Designing a minibinder for an Entamoeba histolytica ATPase

The target is a two-TM-domain ATPase from Entamoeba histolytica, and the sequence used may be just one domain of it. The site combines a helical face with the exposed edge of a sheet. Every structure and every effect described here is computed, not measured.

Target sequence: MNDLEATIVNQELLSHFDGYVCSDTRGLCVEAQGIMPTKSSGFSQSVMNCSKELTQSDSPIITIEGTNGVIMIMQKGDITIAATHKK

Starting binder, 92 residues: EEEEEEEEEEELGGGATLTVDKKKKTITITIPFDNIKALVKILASKSTLAKMAFGRILNFFLFNLKRLNLDKKDITITIITKYGKVIIRIRN

At the start, the binder's second helix lies against the target's helical face, including Phe43, Cys50 and Leu54. Its fourth strand pairs with target Ile61, Thr63 and Glu65 through backbone hydrogen bonds. All substitutions are in the binder, and each mutant is made from and compared with the current lead, initially the starting design.

Problem: Are valine in place of Ala50, phenylalanine in place of Ile57, tryptophan in place of Leu70 and histidine in place of Ile77 likely to harm binding?

Solution: Yes, they are predicted to be harmful. The large Trp70 reaches well beyond target Ile71, the old leucine's partner, but binder Ala53 loses target Glu53 and Leu54, and binder Phe60 loses target Phe43. The added loop contacts seem not to make up for a less well seated helix.

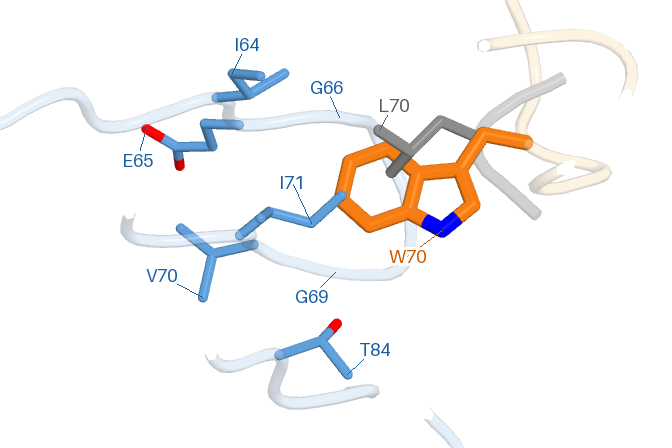
Tryptophan in place of Leu70 near target Ile64, Glu65, Gly66 and Ile71, with the old side chain gray, the new one orange and target residues blue. Here and below, any dashes link polar atoms that lie close in one sampled model; the discussion ignores those that don't recur across predictions.

Problem: Do lysine in place of Ala50, proline in place of Phe60, aspartate in place of Arg67 and proline in place of Ile79 improve the modelled fit?

Solution: No, predicted binding worsens sharply, and no reliable complex emerges. Binder Phe60 lay against target Phe43, Ser46 and Cys50, and Ile79 against target Ser51 and Ile62. Proline lacks a backbone NH and may disrupt both helix and strand.

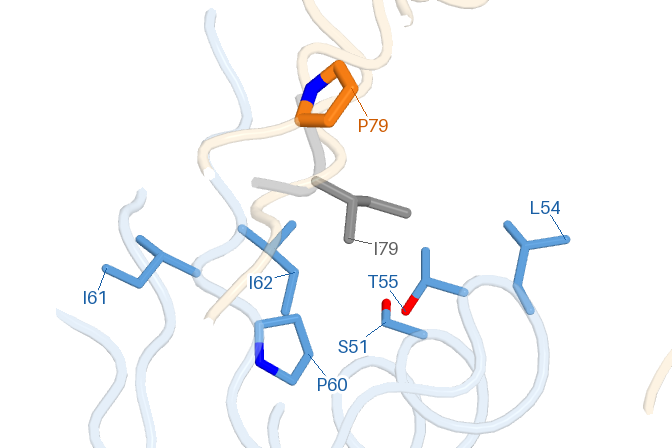
Proline in place of Ile79, laid onto the earlier pose, near target Ser51 and Ile62.

Problem: True or false: aspartate in place of Leu68, tyrosine in place of Ile75, phenylalanine in place of Ile80 and glutamate in place of Tyr83 weaken predicted binding.

Solution: False, predicted binding strengthens, and this mutant becomes the current lead. Phe80 keeps the backbone bond to target Ile61 and adds packing against it, Tyr75 settles on target Gly66, and binder Ile79 gains target Thr55. Asp68 gives up target Phe43 and Ile71, Glu83 gives up target Ser57, and binder Leu70 also leaves Ile71. Closer packing along the strand plausibly outweighs these losses, though no one substitution can take the credit.

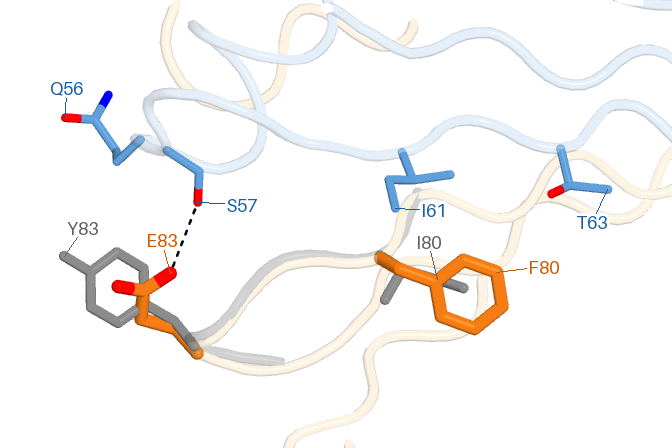
Phenylalanine in place of Ile80 and glutamate in place of Tyr83, near target Ser57, Ile61 and Thr63.

Problem: What affinity change is expected with lysine in place of Ala53 and threonine in place of Val86?

Solution: A large predicted decrease, with no dependable pose. Binder Ala53 sits against target Cys50, Glu53 and Leu54, while Val86 only grazes the target. Lysine could in principle pair with that glutamate, but there may be too little room for it.

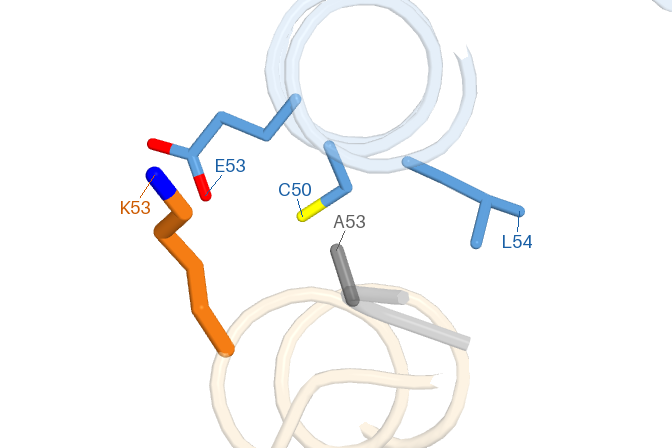
Lysine in place of Ala53, laid onto the earlier pose, near target Cys50, Glu53 and Leu54.

Problem: Would aspartate in place of Met52, tyrosine in place of Lys73, leucine in place of Ile79 and arginine in place of Glu83 make a stronger or weaker candidate?

Solution: Much weaker, by prediction, and the binder cannot be placed with confidence. Binder Lys73 touched target Thr67, and Ile79 fitted among target Ser51, Thr55 and Ile62. Leucine branches differently and may suit that spot less well. Met52 and Glu83 had no stable target contact, but changing them could affect the binder's fold.

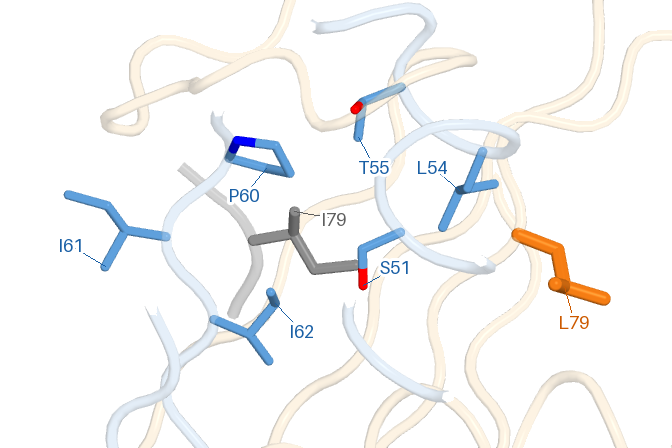
Leucine in place of Ile79, laid onto the earlier pose, near target Ser51, Thr55 and Ile62.

Problem: Are alanine in place of Lys73 and histidine in place of Phe80 likely to harm binding?

Solution: Yes, the predicted harm is large. The pose shifts, and Ala73 hardly reaches target Thr67. His80 keeps both the backbone bond and the packing with target Ile61, so contacts explain little, though a more polar ring may be a poorer partner for isoleucine.

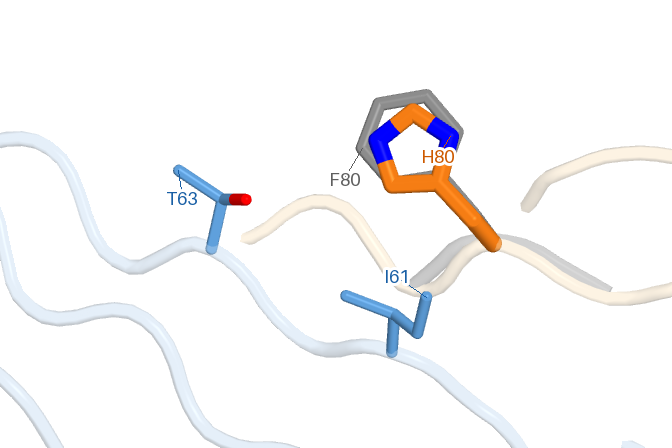
Histidine in place of Phe80, near target Ile61 and Thr63.

Problem: Do leucine in place of Ile57 and isoleucine in place of Phe60 improve the modelled fit?

Solution: Yes, predicted binding improves, and this mutant becomes the current lead, carrying the four earlier substitutions with it. Leu57 keeps target Cys50 and adds Val47. The smaller Ile60 lets go of target Cys50 but stays on Phe43 and Ser46. These binder residues are about one helical turn apart, so they may share the hydrophobic surface better as a pair.

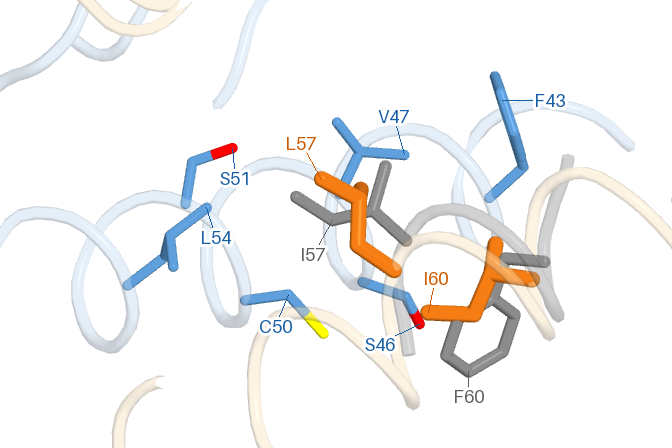
Leucine in place of Ile57 and isoleucine in place of Phe60, near target Phe43, Ser46, Val47 and Cys50.

Problem: True or false: valine in place of Ala50, tyrosine in place of Phe54, valine in place of Leu57 and aspartate in place of Tyr75 weaken predicted binding.

Solution: True, it is predicted to be far weaker, with no trustworthy pose. Valine may be too short to span target Val47 and Cys50 as Leu57 does, and aspartate offers no ring to cover target Gly66.

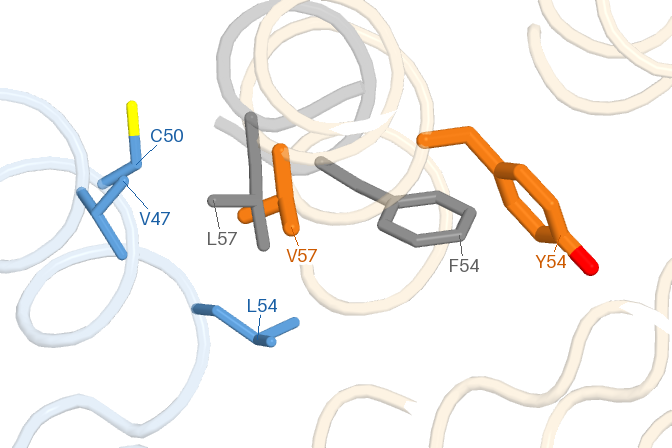
Valine in place of Leu57 and tyrosine in place of Phe54, near target Val47, Cys50 and Leu54.

Problem: What affinity change is expected with valine in place of Ile77 and proline in place of Ile79?

Solution: A steep predicted decrease, without a credible complex. Binder Ile77 rested on target Ile64, and Ile79 on target Ser51, Thr55 and Ile62. Both substitutions remove hydrophobic bulk, and proline probably also distorts the pairing strand.

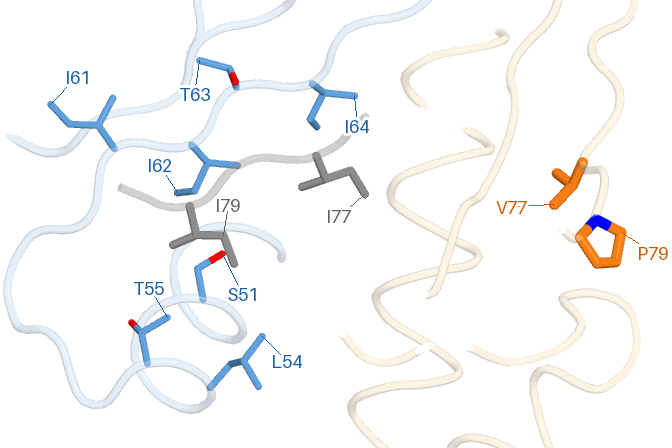
Valine in place of Ile77 and proline in place of Ile79, laid onto the earlier pose, near target Ser51, Thr55, Ile62 and Ile64.

Problem: Would isoleucine in place of Phe54, tryptophan in place of Ile60, phenylalanine in place of Asn64 and histidine in place of Thr81 make a stronger or weaker candidate?

Solution: Far weaker, the prediction suggests, and the pose is uncertain. Binder Ile60 and Asn64 both met target Phe43, where two large rings may be too crowded. The residues that touched target Leu54, Thr55 and Ser57 change too, so the cause stays open.

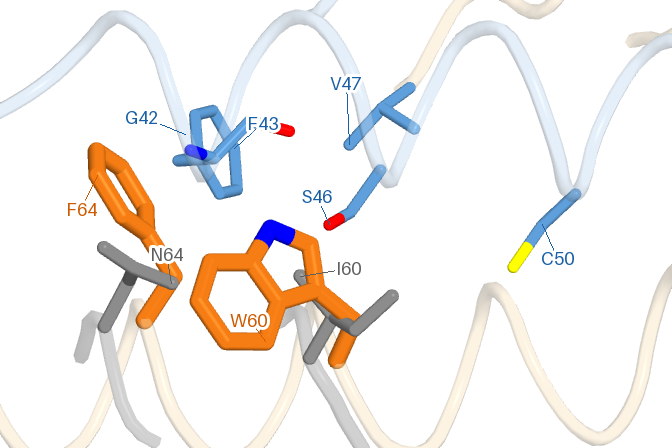
Tryptophan in place of Ile60 and phenylalanine in place of Asn64, laid onto the earlier pose, near target Phe43 and Ser46.

Problem: Are methionine in place of Ala50, tyrosine in place of Phe54, glutamine in place of Asn64 and serine in place of Arg67 likely to harm binding?

Solution: Yes, they are expected to hurt. Tyr54 still meets target Leu54, Met50 only brushes it as alanine did, and Gln64 stays on target Phe43. Ser67 removes a positive charge close to target Lys39, which might have been expected to help. The contacts do not account for the decline.

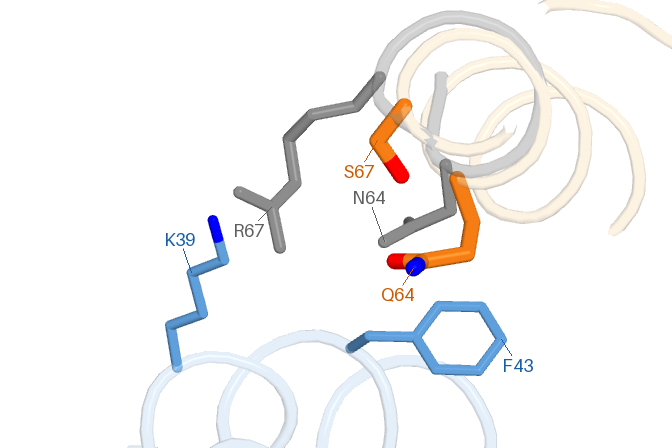
Glutamine in place of Asn64 and serine in place of Arg67, near target Lys39 and Phe43.

Problem: Do asparagine in place of Phe54 and glutamate in place of Tyr75 improve the modelled fit?

Solution: No, predicted binding falls greatly, and no convincing pose remains. The rings that covered target Leu54 and Gly66 both give way to polar side chains. The new glutamate might also be repelled by nearby target Glu65.

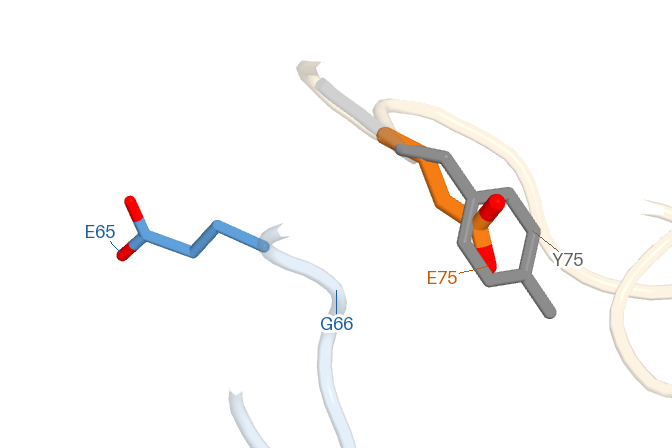
Glutamate in place of Tyr75, near target Glu65 and Gly66.

Problem: True or false: glutamine in place of Phe54 and valine in place of Ile77 weaken predicted binding.

Solution: True, the predicted loss is large. Gln54 only skims target Leu54, where phenylalanine lay against it. Val77 keeps target Ile64, which binder Phe61 now touches too. Losing hydrophobic cover on Leu54 is a plausible cause, although the shorter valine may contribute.

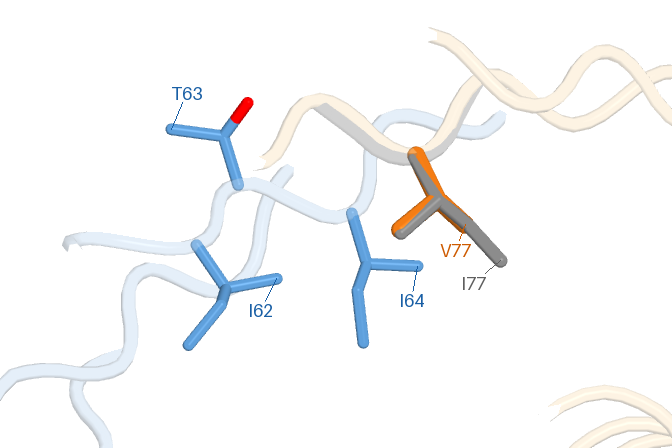
Valine in place of Ile77, near target Ile62, Thr63 and Ile64.

Problem: What affinity change is expected with alanine in place of Leu49, leucine in place of Ile60, valine in place of Ile77 and valine in place of Thr78?

Solution: A large predicted decrease. Ala49 loses faint contacts with target Glu53 and Gln56, but Leu60, Val77 and Val78 keep their target partners, including the backbone bond to Thr63. So little changes that the contacts leave the drop unexplained.

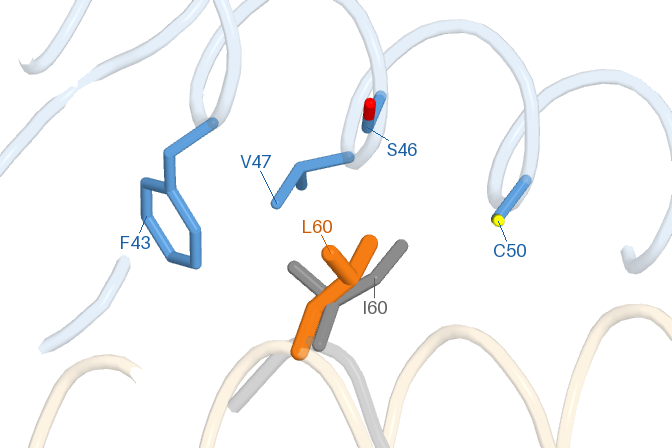
Leucine in place of Ile60, near target Phe43, Ser46, Val47 and Cys50.

Problem: Would leucine in place of Gly14, isoleucine in place of Phe61, leucine in place of Asp68 and asparagine in place of Phe80 make a stronger or weaker candidate?

Solution: Much weaker, as modelled. Leu68 regains target Phe43 and Ile71, and binder Ile61 packs against target Ile64. Asn80 keeps its backbone bond but no longer covers target Ile61. That loss may matter, as may replacing a flexible loop glycine that has no stable target contact.

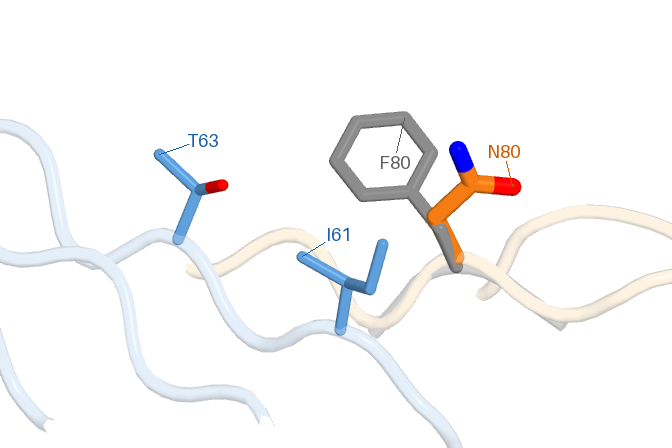
Asparagine in place of Phe80, near target Ile61 and Thr63.

Problem: Are valine in place of Leu57, alanine in place of Asp74, glutamine in place of Thr76 and serine in place of Ile77 likely to harm binding?

Solution: Yes, severe harm is predicted, with no reliable placement. Binder Leu57 covered target Val47 and Cys50, and Ile77 covered target Ile64. Shrinking both probably leaves gaps on the helix and strand sides at once.

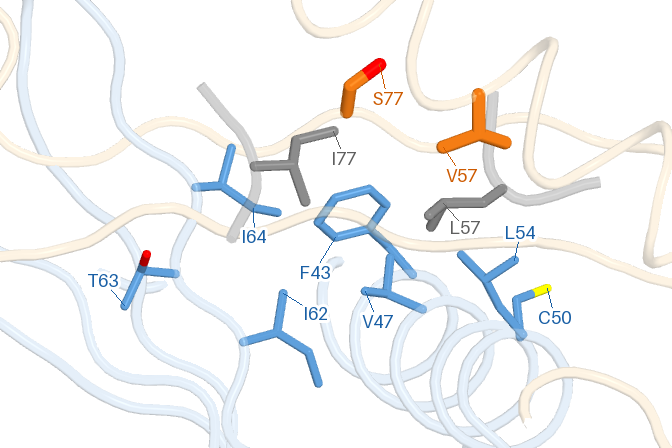
Valine in place of Leu57 and serine in place of Ile77, laid onto the earlier pose, near target Val47, Cys50 and Ile64.

Problem: Do leucine in place of Lys73 and glutamine in place of Phe80 improve the modelled fit?

Solution: No, predicted binding worsens. Leu73 makes only slight contact with target Thr67, and Gln80 retains the backbone bond to target Ile61 without the side-chain packing. Binder Thr81 gains target Pro60, apparently too little to compensate.

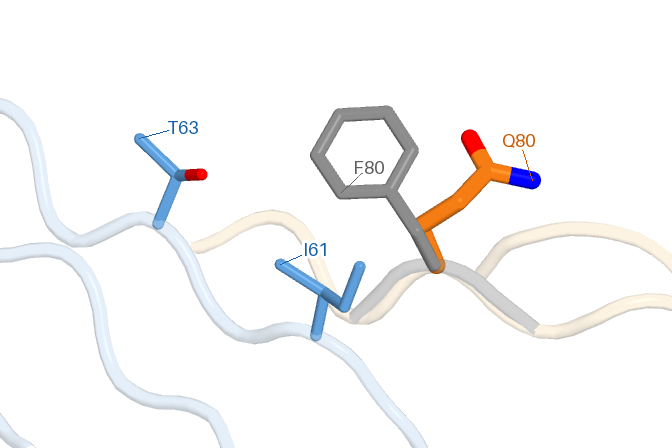
Glutamine in place of Phe80, near target Ile61 and Thr63.

Problem: True or false: valine in place of Phe54, threonine in place of Arg67, glutamate in place of Phe80 and threonine in place of Val86 weaken predicted binding.

Solution: True, it is computed to be far weaker, and the complex is poorly defined. The rings over target Leu54 and Ile61 are both gone. Any relief from removing the charge near target Lys39 seems insufficient.

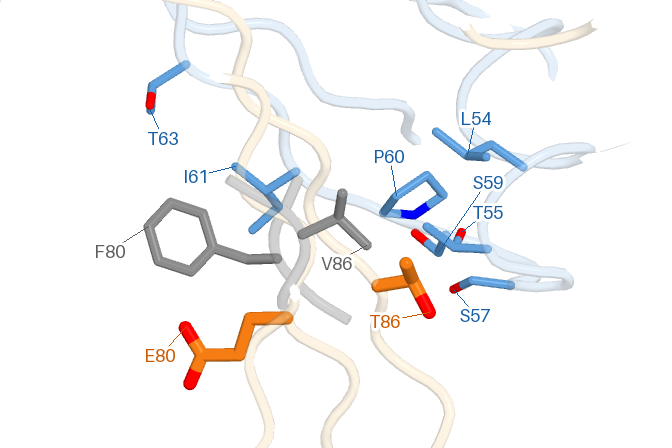
Glutamate in place of Phe80 and threonine in place of Val86, laid onto the earlier pose, near target Leu54, Thr55 and Ile61.

Problem: What affinity change is expected with glycine in place of Ala50 and lysine in place of Leu57?

Solution: A large predicted decrease. Neither new residue holds a contact, and the pose moves, taking binder Ala53 off target Glu53 and Leu54, and binder Ile60 off target Phe43. A charge probably suits the hydrophobic patch at target Val47 and Cys50 poorly, and glycine may loosen the helix.

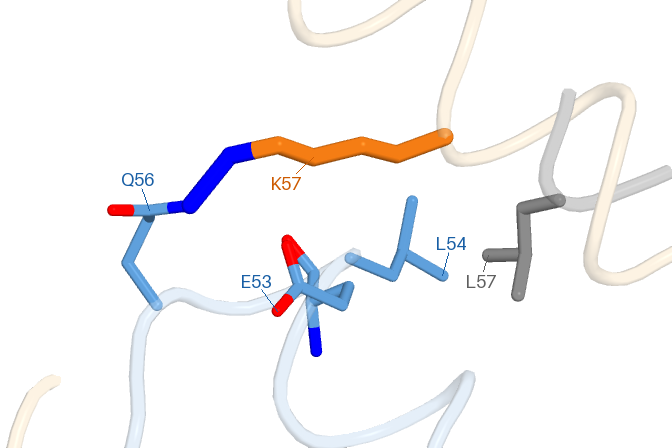
Lysine in place of Leu57, with the old binder laid onto the new pose, near target Glu53, Leu54 and Gln56.

The best design by prediction carries leucine in place of Ile57, isoleucine in place of Phe60, aspartate in place of Leu68, tyrosine in place of Ile75, phenylalanine in place of Ile80 and glutamate in place of Tyr83. It is predicted to bind better than the start, and its interface is modelled with confidence.

Final sequence: EEEEEEEEEEELGGGATLTVDKKKKTITITIPFDNIKALVKILASKSTLAKMAFGRLLNIFLFNLKRDNLDKKDYTITIFTKEGKVIIRIRN

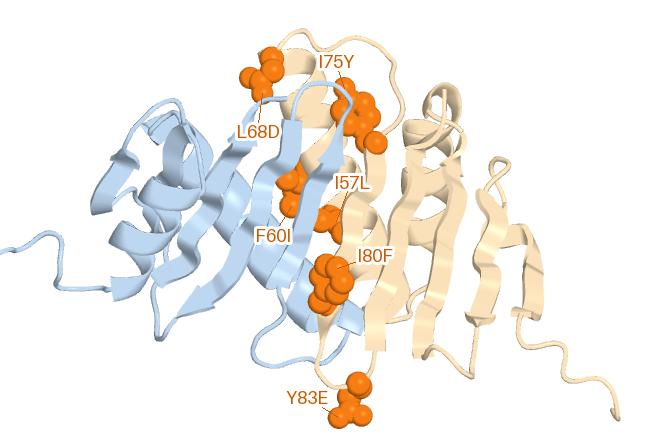
The whole final complex, with the target pale blue, the binder pale orange and the side chains that differ from the start as orange spheres.

What does this target want from a binder? Along its helix, the predictions favor closely fitted hydrophobic side chains: a small Ala53 and an aromatic Phe54 against target Leu54, Leu57 across target Val47 and Cys50, and Ile60 on target Phe43 and Ser46. Binder Asn64 also meets Phe43, and Arg56 forms a salt bridge with target Glu53.

Along the sheet edge, they favor an intact strand, with binder Thr76, Thr78 and Phe80 bonding through the backbone to target Glu65, Thr63 and Ile61. They favor Ile77 on target Ile64, Ile79 among target Ser51, Thr55 and Ile62, and the rings of Tyr75 and Phe80 over target Gly66 and Ile61. Binder Lys73 and Thr81 flank this stretch, touching target Thr67 and Thr55 respectively.

The predictions disfavor proline in the contacting helix or strand, lysine at binder position 53, shorter side chains at 57 and 77, and polar or charged replacements at 54, 57, 75 and 80. Every mutant changes several residues, so these preferences are inferred from combinations, and extra contacts alone do not ensure better predicted binding.